# Mutations in a minibinder against an HTH marR-type domain-containing protein

The target was an HTH marR-type domain-containing protein.

Target sequence: MKMKTSPSTTSPIDTDRLADFVLFTQRSCILNLSSELSRGNISFPQFFLLAYLSSEDYLTMSDIAKKMGHSTAAATGLVDRLEKLSYVERVHAAEDRRKIMVRITQKGTELVARMRREIATNLSDVMSEMDEEEADTVDHANRALSGRSL

Starting binder sequence: PSKKEVLRRKAQTLLREAAERVKEDPGSERARRLFAVIVFVVRVNLGGNPDFTYGEVEEIIREAEEEVERAQ

Computed backbone of the complex, before any changes:
Amino acid sequence: MKMKTSPSTTSPIDTDRLADFVLFTQRSCILNLSSELSRGNISFPQFFLLAYLSSEDYLTMSDIAKKMGHSTAAATGLVDRLEKLSYVERVHAAEDRRKIMVRITQKGTELVARMRREIATNLSDVMSEMDEEEADTVDHANRALSGRSL
Amino acid sequence: PSKKEVLRRKAQTLLREAAERVKEDPGSERARRLFAVIVFVVRVNLGGNPDFTYGEVEEIIREAEEEVERAQ
């Protein structure tokens, strides 16, 4: 399996490589590996949507509802809350100004980046304590679920 | 069965196996740590898969977390 991501130049070697490896399967939040999530400063659905938006330019409300497994009304509520916090904004689509799209703001991008660093640090600590059997179990699980054999 | 159903079953099996290790020794930090990392692996791989919604992934995880909680 081949990944197309660029290597990082500024973070701990193992955690950046692991993050790059995970980008093939897309990033998501880690419950209990982030102080923001543990303190309730941001909910897991909120972080998941922000992380997803950080990898996209724009999404329609329908795209968001589909990815979240929510009704359009529930997705609208989630977006409204994130917009109130200034983590996302509604914008017009470049090709069709009648279409309203959602994108992450700079404030939201900075939050995701901070949470990613915290998660990577805490994951590195966990991985550094694993014995060979644990590491093999994790590797097996990751390969079994990638959907791209090996 | 569909590719999605195969992946769902694989995730459920992996989580159940990790939960069993916790149930066999509830005081084991090693078992609890491994379970938490397997939850992370499931969340990342299925959450990044376009065929799965956030709600579906969290439901799979929640079922396994409830098993661990009942063993407490």
């Amino acid at each position: 399996m081949k990944m197309k991501t660029s290597p990082s130049t500024t973070s701990p070697i193992d955690t950046d490589r692991l993050a790059d490896f995970v980008l093939f399967t897309q990033r998501s939040c880690i419950l209990n590996l982030s102080s923001e999530l543990s303190r309730g400063n941001i909910s897991f659905p909120q972080f998941f949507l922000l992380a997803y938006l950080s990898s996209e330019d724009y999404l329609t409300m329908s795209d968001i509802a589909k990815k979240m497994g929510h009704s359009t009304a529930a997705a609208t509520g989630l977006v409204d809350r994130l917009e109130k916090l200034s983590y996302v904004e509604r914008v017009h689509a470049a090709e069709d100004r009648r279409k309203i799209m959602v994108r992450i703001t700079q404030k939201g991008t900075e939050l995701v980046a901070r949470m990613r660093r915290e998660i990577a640090t805490n994951l590195s600590d966990v991985m550094s304590e694993m014995d060979e059997e644990e590491a093999d179990t994790v590797d097996h699980a990751n390969r079994a679920l990638s959907g791209r054999s090996l | 069965p569909s590719k999605k159903e195969v992946l769902r079953r694989k995730a459920q099996t992996l989580l159940r196996e990790a939960a069993e290790r916790v149930k066999e020794d509830p005081g084991s930090e090693r078992a609890r740590r491994l379970f938490a990392v397997i939850v992370f692996v499931v969340r990342v791989n299925l959450g990044g898969n376009p065929d799965f919604t956030y709600g579906e992934v969290e439901e799979i995880i929640r079922e396994a977390e409830e098993e661990v909680e009942r063993a407490q």

Nothing was measured in the laboratory: all structures and effects on binding were computed predictions.

## A11L and E58D

The starting binder, the initial working design, received two mutations: A to L at position 11 and E to D at position 58. A11, in helix 1, had rested against target L145, while E58, in helix 3, had no stable contact.

The pair appeared strongly detrimental to predicted binding and was dropped. L11 only grazed target L145, and D58 formed a salt bridge with target R27. The binder moved, and its R30 lost the salt bridge to target E133. The larger leucine may have fitted poorly, but the two effects could not be separated.

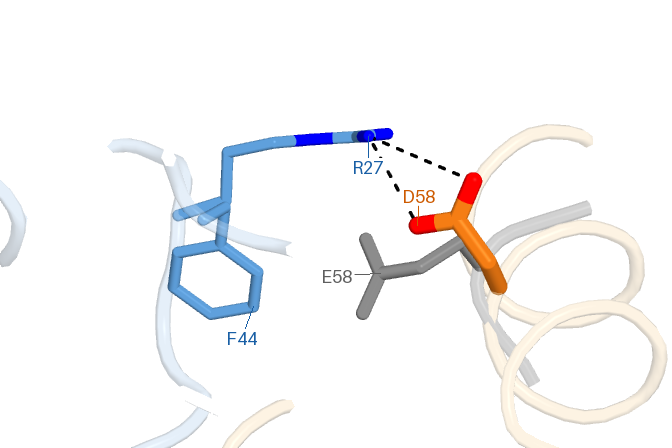
E58D near target R27 and F44, with the old side chain in gray, the new one in orange and target residues in blue. Only one of the repeated predictions is pictured each time, with dashes for its possible hydrogen bonds; some don't hold up in repeat predictions, and the text doesn't count them.

## L34S

This design changed L to S at position 34, in helix 2, where the leucine had packed against target T137.

The mutation probably left the binder holding the target far less tightly in the model, and it was discarded. S34 made no lasting contact. As the binder shifted, its A11 left target L145 and its R30 left target E134. A small polar side chain likely could not replace leucine's nonpolar bulk.

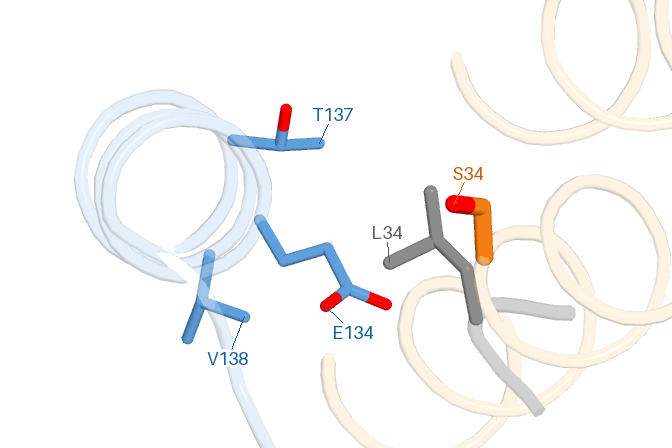
L34S near target E134, T137 and V138.

## G48Y

G was changed to Y at position 48, at the end of helix 2. The glycine had only brushed target K67.

The binder bearing G48Y was predicted to engage the target about as tightly as the working design, which stayed in place. Y48 found no consistent partner, although binder V44 gained contact with target F21. The ring apparently had room but added little.

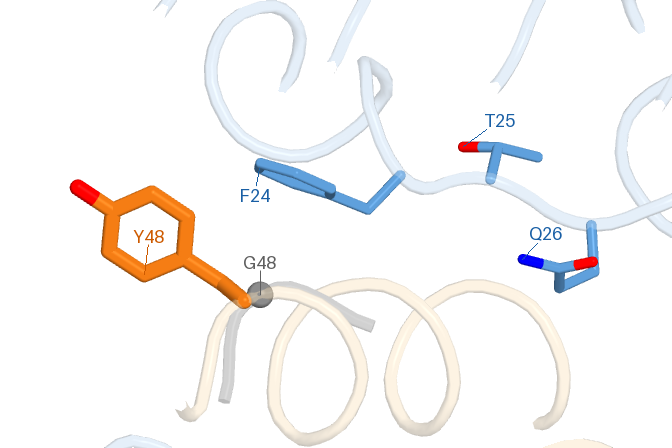
G48Y near target F24, T25 and Q26.

## R30M

The mutation was R to M at position 30, in helix 2. The arginine had formed salt bridges with target D131, E133 and E134, and also lay against E134.

The computed outcome was negative for binding, so the working design kept R30. M30 still touched target E134, but the binder moved and its R33 no longer packed against target E129. Methionine is long but uncharged, which suggested that this acidic patch favored a positive charge.

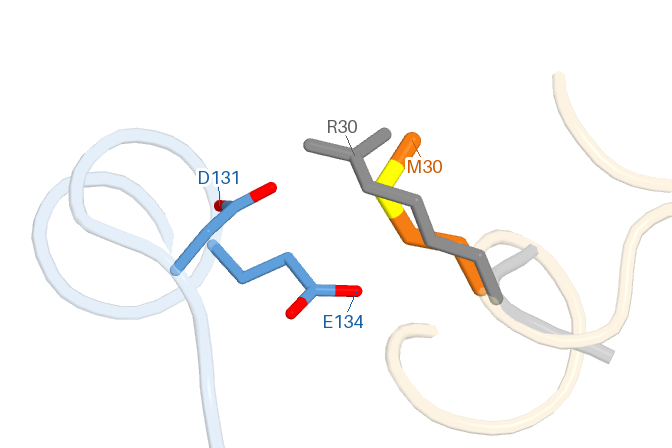
R30M near target D131 and E134, with the old binder superimposed on the new pose.

## R43F

This design changed R to F at position 43, in helix 2, where the arginine had leaned on target F44.

Predicted binding stayed about where it was, and the mutation was not adopted. F43 contacted both F44 and F48 of the target, while the binder shifted and its R33 lost packing with target E129. An aromatic ring plausibly suited these aromatic neighbors, but the added contact brought no net gain.

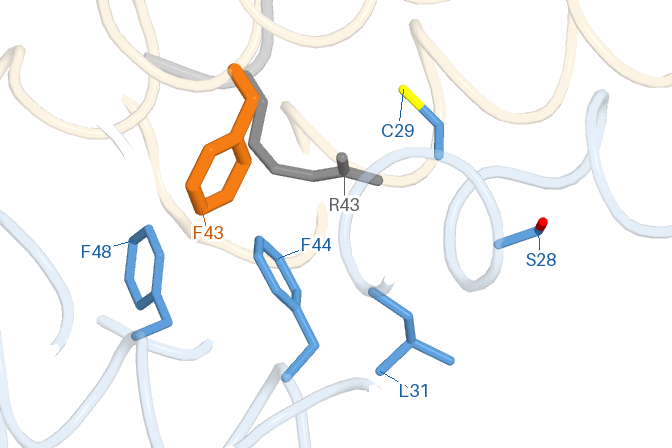
R43F near target S28, C29, L31, F44 and F48.

## V44R

V was changed to R at binder position 44, in helix 2. The valine had no regular contact with the target.

In models of the complex, the V44R variant bound more favorably, and it became the working design. R44 had no stable partner either, and binder R33 stopped packing against target E129. The contacts did not explain the gain.

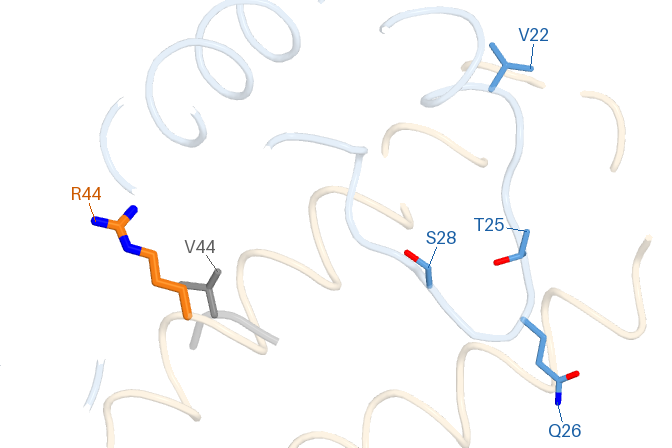
V44R near target V22, T25, Q26 and S28.

## R30M with R44 present

R to M at position 30 was tried again, now in the binder carrying R44. As before, R30 had paired with target D131, E133 and E134.

The mutation appeared severely detrimental to predicted binding and was set aside. M30 retained only nonionic contact with target E134. The binder shifted, breaking the backbone hydrogen bond between its G55 and target M68. The repeated loss suggested that the salt bridges helped hold the whole binder in position.

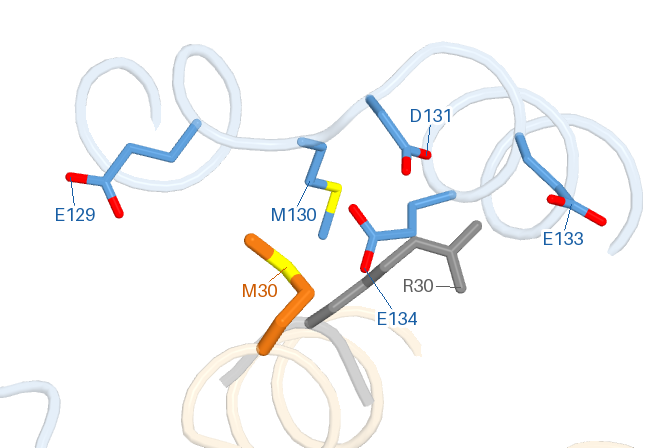
R30M near target E129, M130, D131, E133 and E134.

## L34K and V68I

This design combined L to K at position 34 with V to I at position 68. In the working design, L34 lay against target E134 and T137, whereas V68, in helix 3, had no lasting target contact.

The pair was predicted to leave the binder much less tightly bound and was dropped. The binder could not be placed reliably, so no new contacts could be assigned. Losing the nonpolar leucine was the likelier cause, given the serine result, although V68I was not tested alone.

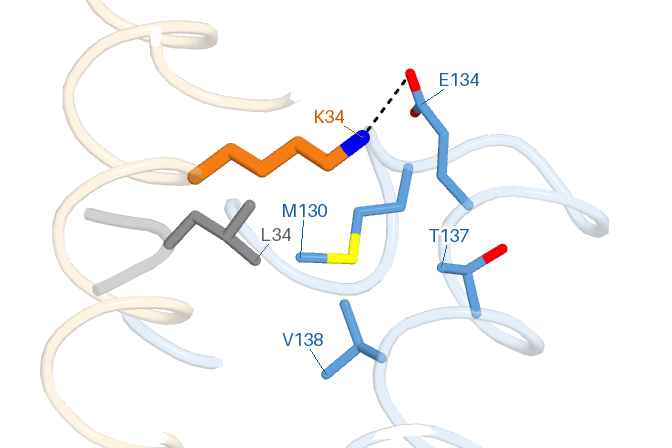
L34K near target M130, E134, T137 and V138.

## L34N

L was changed to N at position 34, this time without a second mutation. The leucine had contacted target E134 and T137.

The binder bearing L34N was predicted to engage the target far less tightly than the working design, which kept L34. Again, its placement was uncertain. Asparagine is close to leucine in size but polar, so the results at this position together pointed to a need for hydrophobic packing.

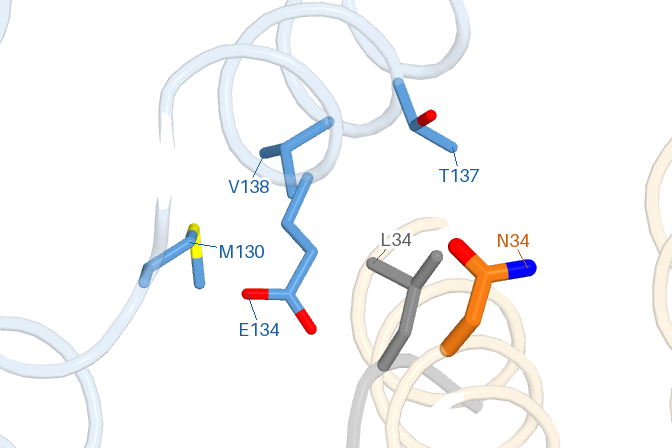
L34N near target M130, E134, T137 and V138.

## R43L and T53W

The mutations were R to L at position 43 and T to W at position 53. R43 had touched target F44, and T53, in the loop before helix 3, had packed against target K67 and G69.

The computed outcome was strongly negative for binding, and neither mutation was kept. In a shifted pose, L43 met target L23 and F24, while W53 only skimmed target K66 and G69. Binder R30 lost its salt bridge to target E133 and its packing on E134, and binder V37 left target M130. Tryptophan may have been too bulky for the loop, but either mutation could have contributed.

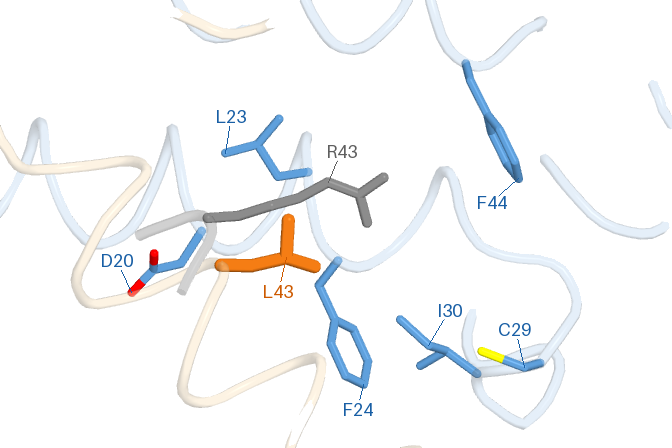
R43L near target D20, L23, F24, C29, I30 and F44.

## R33H and Q72M

This design paired R to H at position 33 with Q to M at position 72. R33, in helix 2, had touched target V126 and formed salt bridges with target E129 and E134. Q72, the binder's last residue, had no stable contact.

Predicted binding got worse, and the working design was unchanged. Neither new residue held a target contact. The binder moved, and its R44 gained a hydrogen bond to target N142, but its R30 lost the E133 salt bridge and E134 packing, and its L46 left target L145. The shorter, mostly neutral histidine probably could not replace arginine, though its effect was not isolated.

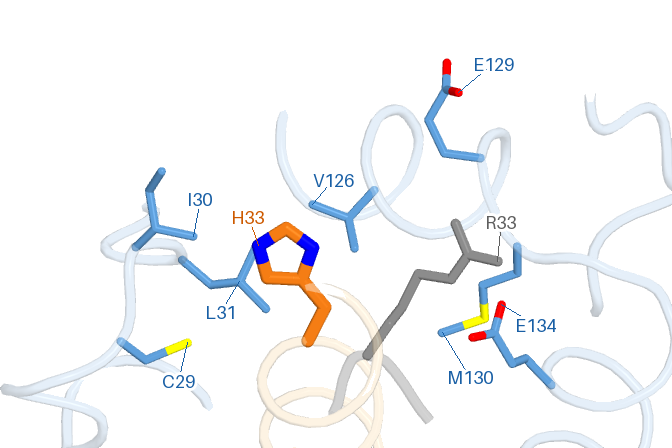
R33H near target L31, V126, E129, M130 and E134.

## A36G

A was changed to G at position 36, in helix 2, where the alanine had pressed against target L31.

The A36G variant was modelled as binding more favorably and became the working design, with R44 retained. G36 made only light contact with target C29 and L31. Glycine usually destabilizes helices, but removing the methyl group may have eased crowding here. The contacts alone did not establish this.

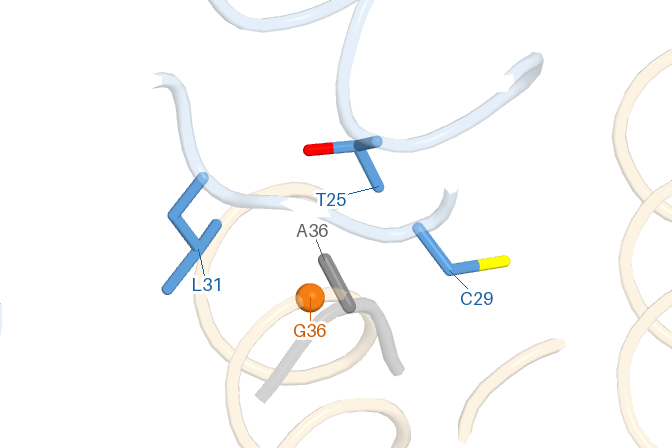
A36G near target T25, C29 and L31.

## K10E and R30N

This design combined K to E at position 10 with R to N at position 30. K10, in helix 1, had rested on target A144, and R30 had bridged to target D131, E133 and E134.

The pair appeared highly detrimental to predicted binding and was discarded. E10 only grazed target A144 and L145, and N30 scarcely reached target E134. As the binder shifted, its A11 gained contact with target L145, its L46 lost that contact, and its V37 left target L31. Removing the charge at position 30 likely contributed, as with methionine, while the share due to K10E remained unknown.

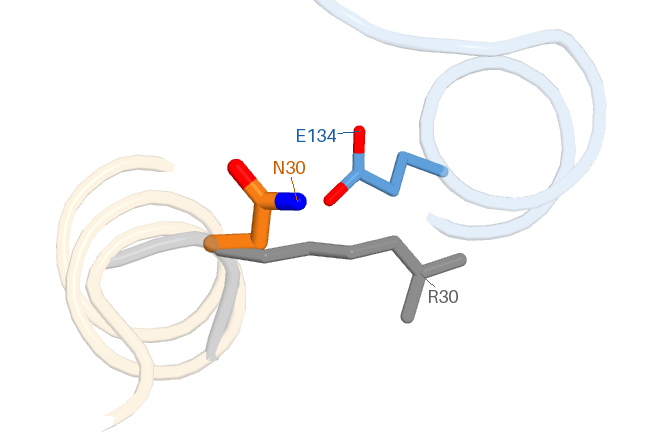
R30N near target E134, with the old binder superimposed on the new pose.

## G48A

G was changed to A at position 48. In the working design, this glycine had no persistent target contact.

The mutation was expected to leave the binder less tightly bound and was not kept. A48 made no contact either. Binder A11 gained target L145, but binder R30 lost its E133 salt bridge and E134 packing, and binder R33 lost its salt bridge to target E134. The reason for these distant changes was unclear. Size alone was an unlikely explanation, since tyrosine had been tolerated here in the starting binder.

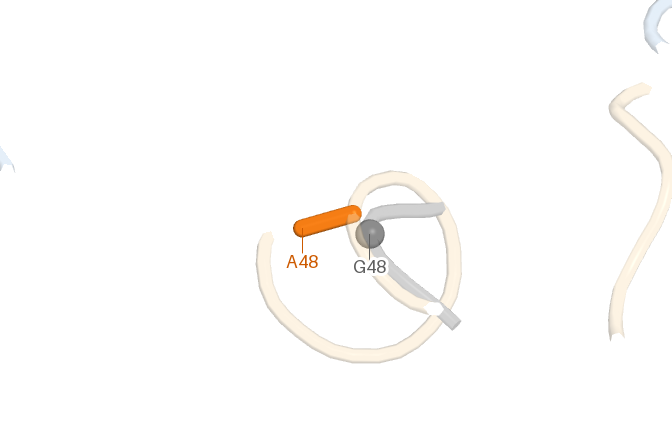
G48A, with no target residue close enough to be drawn.

## R43L

R to L at position 43 was now tested alone. The arginine had packed against target F44.

The binder bearing R43L was predicted to engage the target less tightly than the working design, which kept R43. L43 still touched target F44, and binder A11 gained target L145. However, binder R30 lost its E133 salt bridge and E134 packing, and binder V37 left target L31. Arginine and phenylalanine both offer large, flat groups, which may suit this aromatic site better than branched leucine.

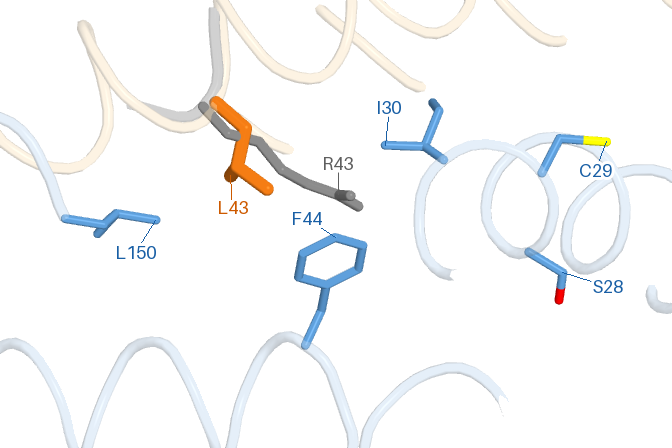
R43L near target S28, C29, I30, F44 and L150.

## T53S and G55R

The mutations were T to S at position 53 and G to R at position 55. T53 had lain against target K67 and G69, while G55, at the start of helix 3, had shared a backbone hydrogen bond with target M68.

The computed outcome was positive for binding, and both mutations entered the working design. S53 lightly touched target K66, K67, M68 and G69. R55 preserved the backbone bond to target M68 and added packing against target G69. A smaller residue at 53 and a longer one at 55 may have fitted this edge of the target better, but neither could be credited alone.

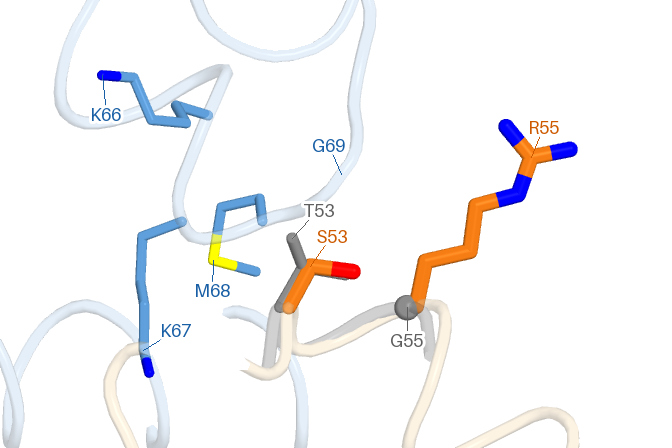
T53S and G55R near target K66, K67, M68 and G69.

## The resulting binder

The best design carried A36G, V44R, T53S and G55R. It was predicted to bind far better than the starting binder, and its interface was modelled with confidence.

Final binder sequence: PSKKEVLRRKAQTLLREAAERVKEDPGSERARRLFGVIVFVVRRNLGGNPDFSYREVEEIIREAEEEVERAQ

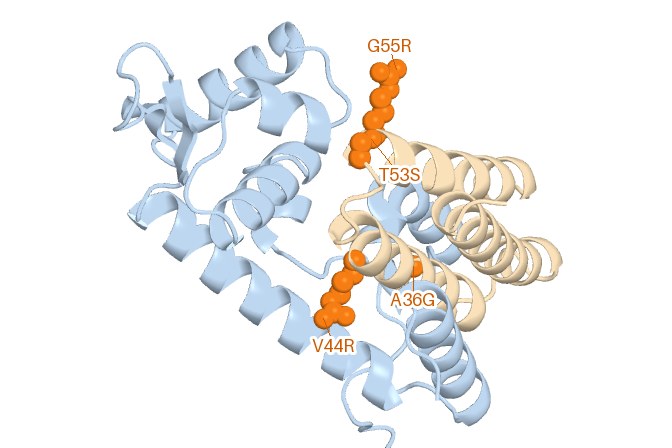
The final complex, with the target in pale blue, the binder in pale orange and side chains that differ from the start as orange spheres.

## What the predictions favored

Helix 2 carried most of the modelled interface. The predictions favored long, positively charged side chains at binder positions 30 and 33, facing target E129, D131, E133 and E134, with firmer evidence for R30. They also favored hydrophobic leucine at position 34, against target T137, and a large, flat side chain at position 43, against target F44.

Other requirements were inferred from contacts alone. Nonpolar binder residues V37, I38, F40 and V41 covered a surface including target L31, L123, M130, V138 and A141, while L7, L14, V42 and L46 gathered around target L145. Binder N45 hydrogen-bonded to target N142, and aromatic Y54 lay against target F44, P45, F48 and M68. Backbone hydrogen bonds tied binder G47, N49, F52 and Y54 to target K67, and R55 to target M68.

The predictions further favored glycine at binder position 36, arginine at 44 for unexplained reasons, and S53 together with R55. They argued against removing the charge at 30, placing polar or charged residues at 34, and using leucine at 43 or alanine at 48. L11, D58, E10, H33, W53, I68 and M72 occurred only in unfavorable pairs, so their individual costs remained uncertain.